The starting design is a helical minibinder of 67 residues, set against a STAS/SEC14 domain-containing protein from Myxococcota.

Target: MAKTKTFLYEVSGKAHIAVHGKVPPSDEEWQAYLDHIVNHVSEIRGVLVSTLGGGPSTAQRRAATEHWNRYGSTPKMAIMTVSPIVRGMVKALSWFLGTNLRAFALDDYENARKYLGLGETDIDEIAETVERLRGELGLPQQSAMGSRSPASERTRA

Starting binder: MTRREKLRQKLRDAVPVAKTSDFGGITAYLDSVEAEFGLDYALKVFTDLMKEDPEYAKELYKNMFEN

The predicted pose of the binder on its target:
Amino acid sequence: MAKTKTFLYEVSGKAHIAVHGKVPPSDEEWQAYLDHIVNHVSEIRGVLVSTLGGGPSTAQRRAATEHWNRYGSTPKMAIMTVSPIVRGMVKALSWFLGTNLRAFALDDYENARKYLGLGETDIDEIAETVERLRGELGLPQQSAMGSRSPASERTRA
Amino acid sequence: MTRREKLRQKLRDAVPVAKTSDFGGITAYLDSVEAEFGLDYALKVFTDLMKEDPEYAKELYKNMFEN
Repeated sequence: MAKTKTFLYEVSGKAHIAVHGKVPPSDEEWQAYLDHIVNHVSEIRGVLVSTLGGGPSTAQRRAATEHWNRYGSTPKMAIMTVSPIVRGMVKALSWFLGTNLRAFALDDYENARKYLGLGETDIDEIAETVERLRGELGLPQQSAMGSRSPASERTRA
Repeated sequence: MTRREKLRQKLRDAVPVAKTSDFGGITAYLDSVEAEFGLDYALKVFTDLMKEDPEYAKELYKNMFEN
């Protein structure tokens, strides 16, 4: 695999934040991420993941399950995604199975923070962290793709 | 039968292939249904799959995220 980073993460406030591009992480990146979450579990309310379509492979998801079972901690997860199919699927699965996973539109930090138990003052810091990590990955900035401003300005055109 | 009805039948006949615990596989299938018939119909296809096979829903979730 090329040595280009494929996903980045850090703790910001009481959230563990991860940003994916369009491809799965390397296995090395994935293991470091899982260790990082465990090392910070006492400091965070949950995990927020922002993706443009990338995410862990099936094998990497199994590795995460084995890892967290070994350390006895599975955090709440909020997935921020552009895919309305993924949001609808996660909503249906969560309702049907009663799961500890929710999905939100890429800019819906208000509902994501509520789910994770974060304060209103955490929103700007989280959004700024996500945008910075997207820049470090060479991904489009959310502000450059359109402001976080109301969608009504786009529909009034 | 209309063209859209014939296409819907073709997509439903592909359900065994799309009914995989591989999250990428099921989302690719539903993306194609959405492109032809819209989001609401694609999600109805998905909820019908879960209603028809509750164990599939559990298996799919295990392979997405641990909980």

The binder sits mainly on a hydrophobic stretch of the target, from Pro84 to Leu101. Its second helix covers the target's Ile85 and Met89, its third runs from Pro84 to Leu93, and its fourth meets Phe96, Leu97, Thr99 and Leu101, adding a backbone hydrogen bond to Arg61. Every structure and shift in binding described here is computed, not measured. Each variant is built on the best design so far, called the baseline, and compared with it.

## Variant 1: L30I

The L30I variant is predicted to engage the target less strongly than the starting design. Leu30, in the binder's second helix, rests against the target's Ile85 and Met89. Isoleucine branches closer to the backbone and may fit poorly there, but the variant cannot be placed reliably enough to tell. Leucine stays.

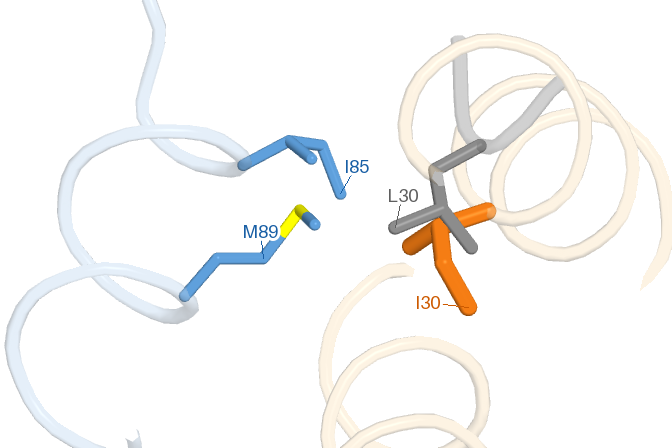
L30I beside target Ile85 and Met89, with the old side chain gray, the new one orange and the target's residues blue. Dashes in these pictures mark polar contacts in a single prediction; the text counts only contacts that most of the models share.

## Variant 2: M50I

With M50I, predicted binding is stronger than the baseline's. Met50, in the binder's third helix, touches the target's Ala92 and Leu93. Isoleucine keeps both and also reaches Phe96. That wider hydrophobic coverage may outweigh a contact lost between binder Phe65 and target Leu101. M50I joins the baseline.

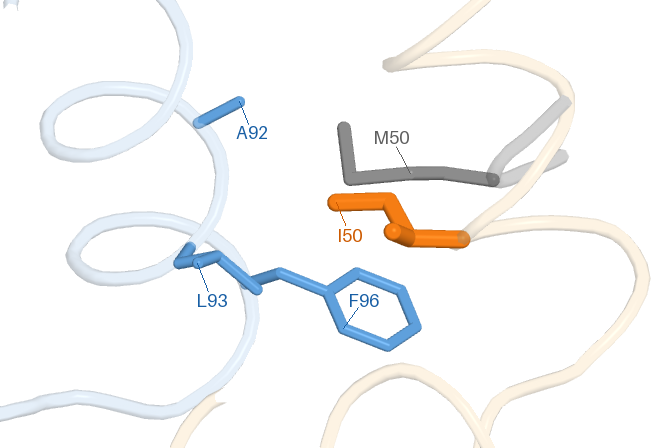
M50I with target Ala92, Leu93 and Phe96.

## Variant 3: E66Q

Modelled next is E66Q, which appears to leave binding unaffected. Glu66, at the end of the binder's fourth helix, has no steady partner, and neutral glutamine only grazes the target's Trp30, Pro56 and Arg61. Binder Leu43 and Met64 lose touch with target Ile85 and Leu101, respectively. Removing the charge seems to offer little, and the change is dropped.

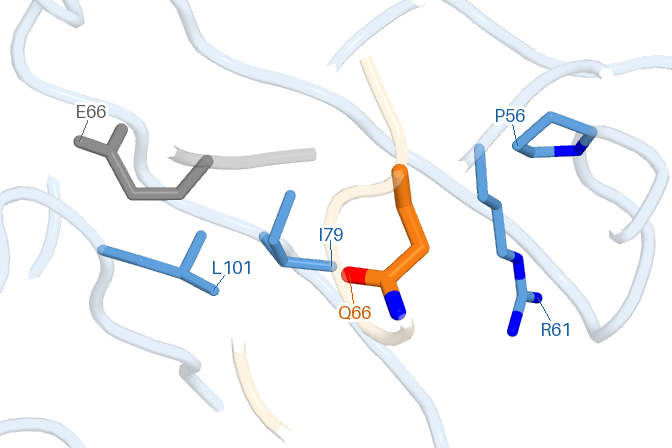
E66Q near target Pro56, Arg61, Ile79 and Leu101, with the old binder laid onto the new pose.

## Variant 4: L60E

All told, the L60E variant is expected to bind far more weakly. Leu60, in the binder's fourth helix, leans on the target's Leu93, whereas glutamate merely brushes Met89 and Leu93. Binder Phe23 and Ile26 also lose target Met89, while Phe65 replaces Met64 against target Leu101. A charge beside this greasy surface is probably costly, so the baseline's leucine looks the better match, and it stays.

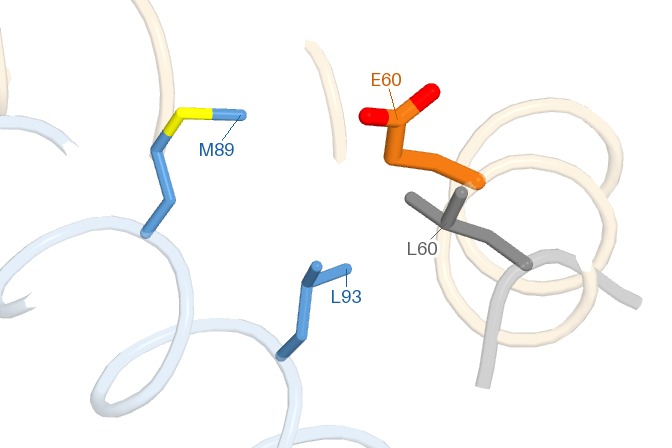
L60E with target Met89 and Leu93.

## Variant 5: L60A

The L60A variant engages the target less strongly in the prediction, though the drop is smaller than with glutamate. Alanine still touches the target's Leu93, so the partner alone does not explain the loss. The pair of results suggests that both bulk and nonpolar character matter here. The binder keeps Leu60.

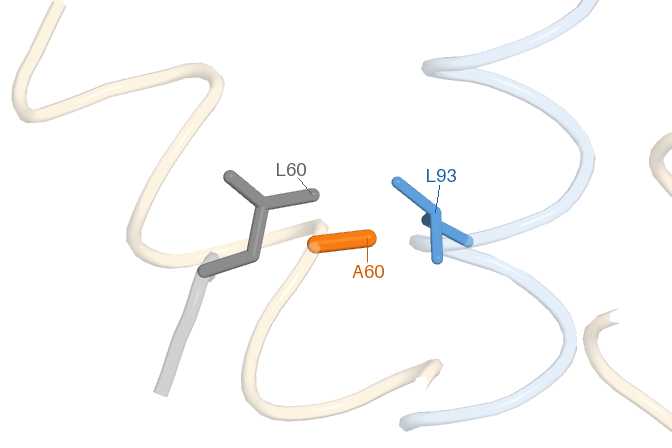
L60A with target Leu93.

## Variant 6: F65A

For F65A, computed binding is on par with the baseline's. In the current pose, Phe65 of the binder's fourth helix lies against the target's Pro56 and Met77, while alanine only skims Thr65 and Leu101. The ring apparently contributes less than its size suggests. The baseline is unchanged.

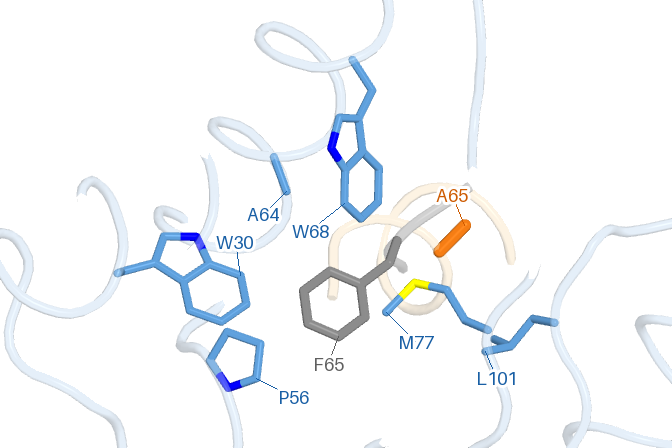
F65A among target Trp30, Pro56, Ala64, Trp68, Met77 and Leu101.

## Variant 7: F46E

When F46E is modelled, it appears to impair binding severely. Phe46, in the binder's third helix, sits on the target's Met89, Ala92 and Leu93, in the middle of the hydrophobic stretch. The variant yields no trustworthy pose, but burying a charge in place of the ring is a likely cause. Phenylalanine stays.

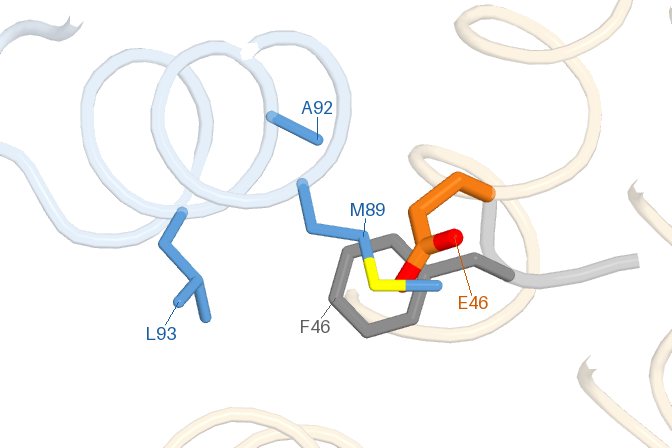
F46E with target Met89, Ala92 and Leu93.

## Variant 8: F46Y

The F46Y variant is also predicted to bind far more weakly. Tyrosine adds only a hydroxyl to the ring that faces the target's Met89, Ala92 and Leu93, yet the binder's placement again becomes uncertain. The site may have neither room nor a hydrogen-bond partner for a polar group. The binder keeps Phe46.

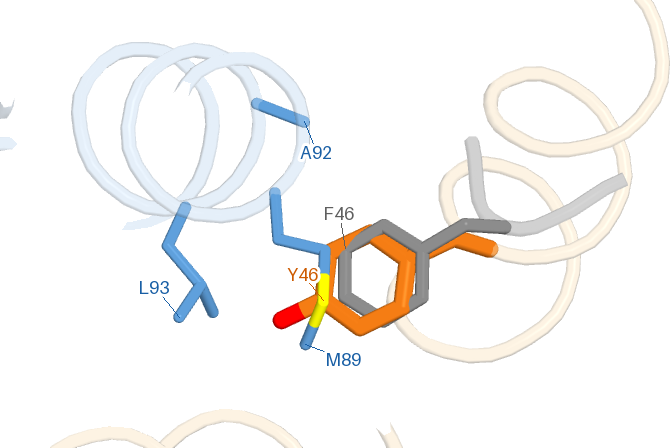
F46Y with target Met89, Ala92 and Leu93.

## Variant 9: E66F

The E66F variant is predicted to engage the target more strongly than the baseline. Where glutamate has no lasting contact, phenylalanine nestles against the target's Trp30, Ala64, Trp68 and Met77. Binder Asp22 also picks up target Thr58. Since glutamine makes no difference here, the gain probably comes from the large nonpolar ring more than from removing the charge. The baseline becomes M50I+E66F.

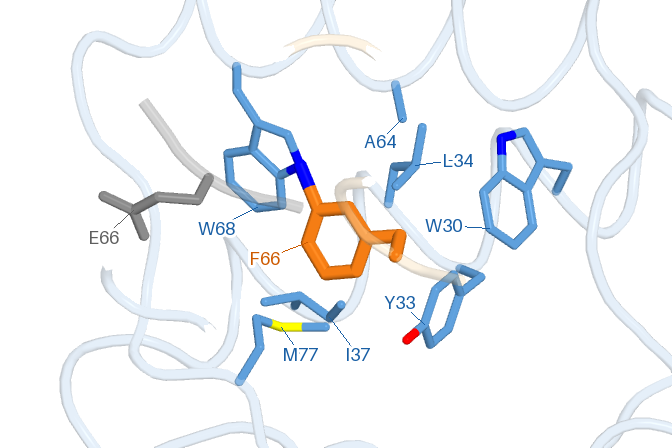
E66F among target Trp30, Tyr33, Leu34, Ile37, Ala64, Trp68 and Met77, with the old binder laid onto the new pose.

## Variant 10: A42V

With A42V, predicted binding is far stronger than the baseline's. Ala42, in the binder's third helix, hardly reaches the target's Ile85. Valine presses against it, and the pose shifts. Binder Ala18 gains a backbone hydrogen bond to target Arg61, and binder Lys19 and Ser21 gain them to target Thr58. In exchange, binder Asp22 lets go of Thr58, and Phe23 no longer rests on Arg61.

Filling a small gap plausibly reseats the binder, so the benefit may extend well beyond the valine itself. A42V is carried forward.

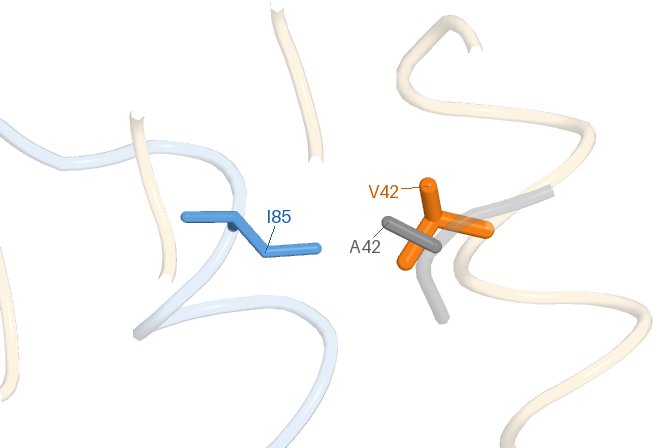
A42V with target Ile85.

## Variant 11: K51R

As modelled, K51R appears to leave binding where it is. In the binder's third helix, lysine and arginine both lie against the target's Phe96, although binder Ile50 loses target Leu93 in the variant. These long, positive side chains seem to do the same job, and lysine stays.

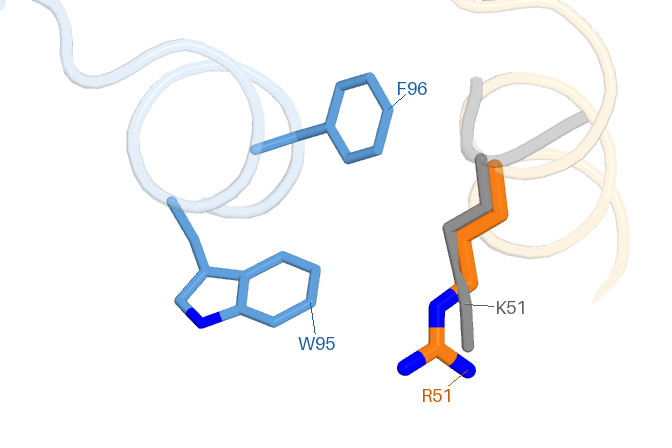
K51R with target Trp95 and Phe96.

## Variant 12: K58R

Overall, the K58R variant is expected to bind no differently. Lys58, in the binder's fourth helix, makes only glancing contact with the target's Leu97, and arginine does likewise. The change is not kept.

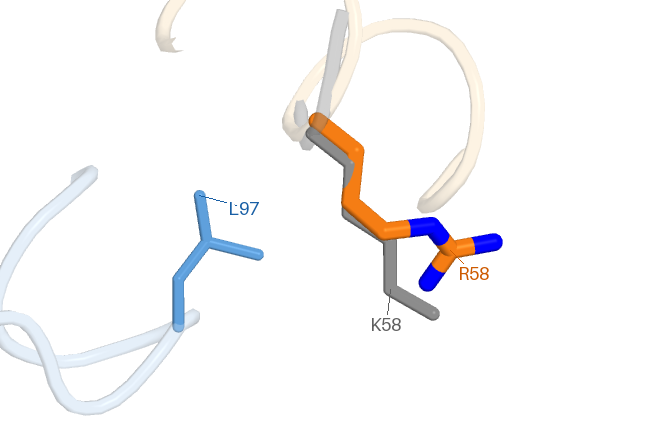
K58R with target Leu97.

## Variant 13: N67I

The N67I variant is computed to engage the target about as strongly as the baseline. The binder's terminal Asn67 just brushes the target's Thr58, Arg61, Arg62 and Thr65. Isoleucine instead settles against Val49, Pro56 and Ile79, with a backbone hydrogen bond to Tyr33. Other contacts come and go, and the losses, including binder Met64's backbone bond to target Arg61, may cancel the gains. Asparagine stays.

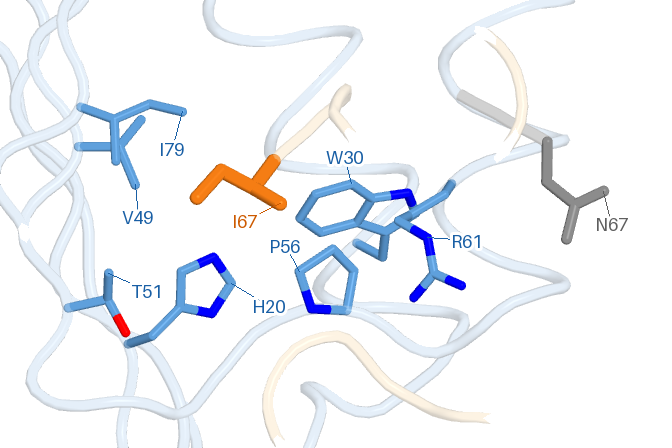
N67I near target His20, Trp30, Val49, Thr51, Pro56, Arg61 and Ile79, with the old binder laid onto the new pose.

## Variant 14: K58V

For K58V, predicted binding is level with the baseline's. Valine, like lysine and arginine, scarcely meets the target's Leu97. The position seems too peripheral for these differences in charge and length to matter, and the baseline stands.

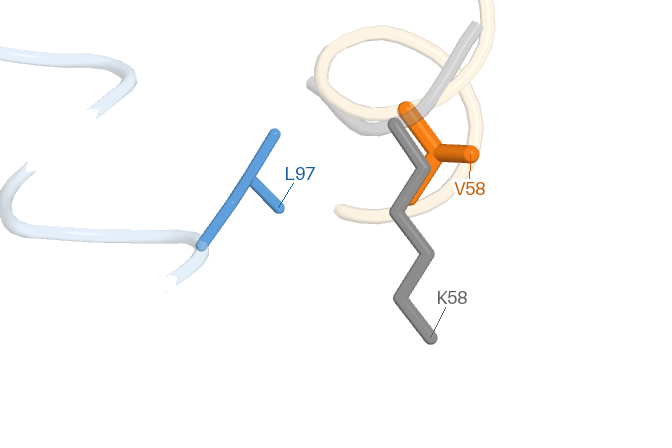
K58V with target Leu97.

## Variant 15: P54F

Modelling P54F shows no clear effect on binding. Pro54, early in the binder's fourth helix, rests on the target's Phe96. Phenylalanine reaches Leu97 as well, but binder Lys51 loses its hold on Phe96, which may make this an even trade. Proline stays.

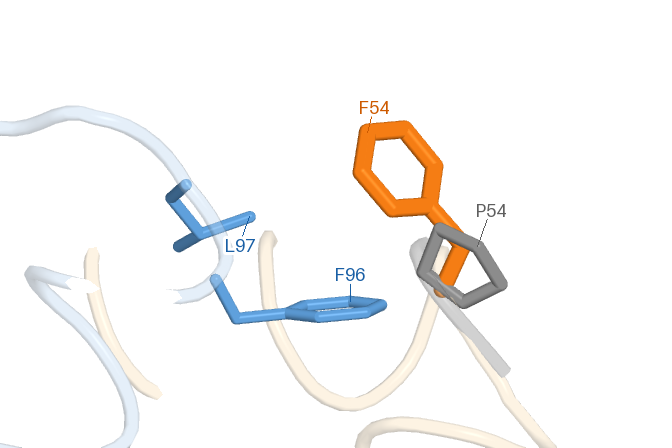
P54F with target Phe96 and Leu97.

## Variant 16: L39A

On balance, the L39A variant is predicted to bind about the same. Leu39, in the binder's third helix, covers the target's Pro84 and Ile85. Alanine only grazes Ile85, and binder Leu30 loses that contact too. Perhaps the binder's nearby Val42 covers Ile85 well enough. The change is not adopted.

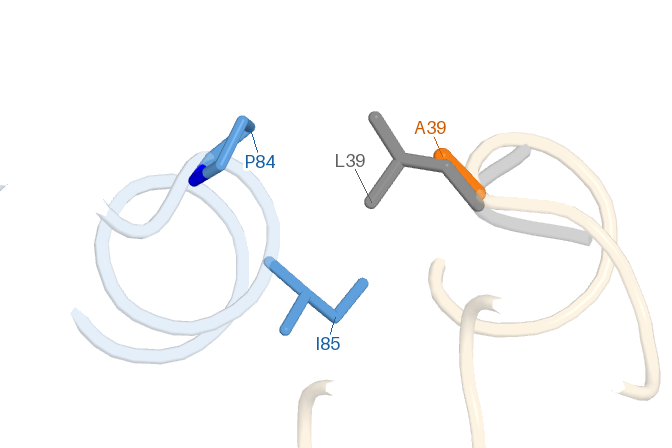
L39A with target Pro84 and Ile85.

## Variant 17: D31N

The D31N variant is expected to engage the target about as strongly as the baseline. Asp31, in the binder's second helix, hydrogen-bonds to the target's Ser83. Asparagine preserves the bond, suggesting that the charge is dispensable. Aspartate stays.

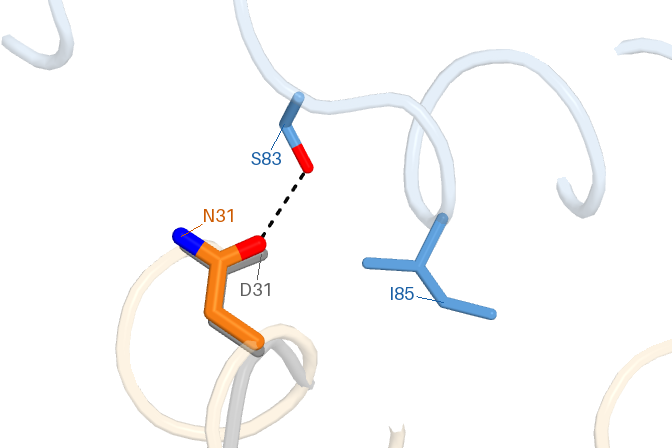
D31N with target Ser83 and Ile85.

## What the predictions favor

The best design is A42V+M50I+E66F, predicted to bind far more strongly than the starting design, with a confidently modelled interface.

Final binder: MTRREKLRQKLRDAVPVAKTSDFGGITAYLDSVEAEFGLDYVLKVFTDLIKEDPEYAKELYKNMFFN

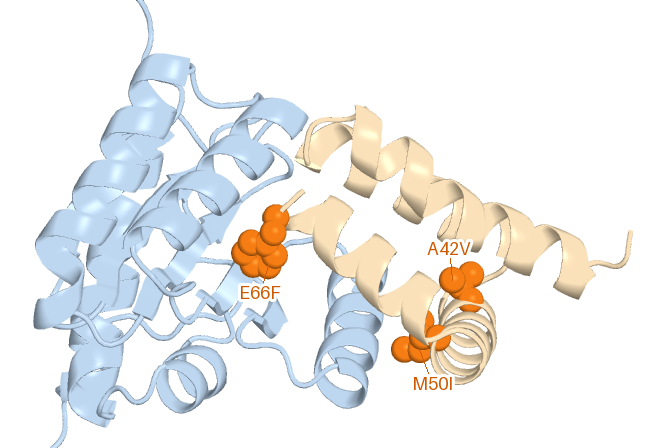
The final complex, with the target pale blue, the binder pale orange and the side chains of A42V+M50I+E66F as orange spheres.

The predictions favor closely fitted nonpolar side chains along the target's helical surface from Ile85 to Phe96. On the binder, that means Leu30 and Val42 at the Ile85 end, Phe46 in the middle and Ile50 toward Phe96. Leucine is also preferred at binder position 60, although it is not among the final direct contacts. Beside this core, backbone hydrogen bonds tie the binder to the target's Thr58 and Arg61.

A large nonpolar ring is favored at binder position 66, but its partners depend on the pose. In the final complex, Phe66 touches the target's Thr74 and makes a backbone hydrogen bond to Thr65.

The changes tried at binder positions 31, 39, 51, 54, 58, 65 and 67 make little predicted difference, even when they add contacts. The predictions argue against isoleucine at position 30 and alanine at 60, and most strongly against a negative charge at 46 or 60, or even an added hydroxyl on Phe46.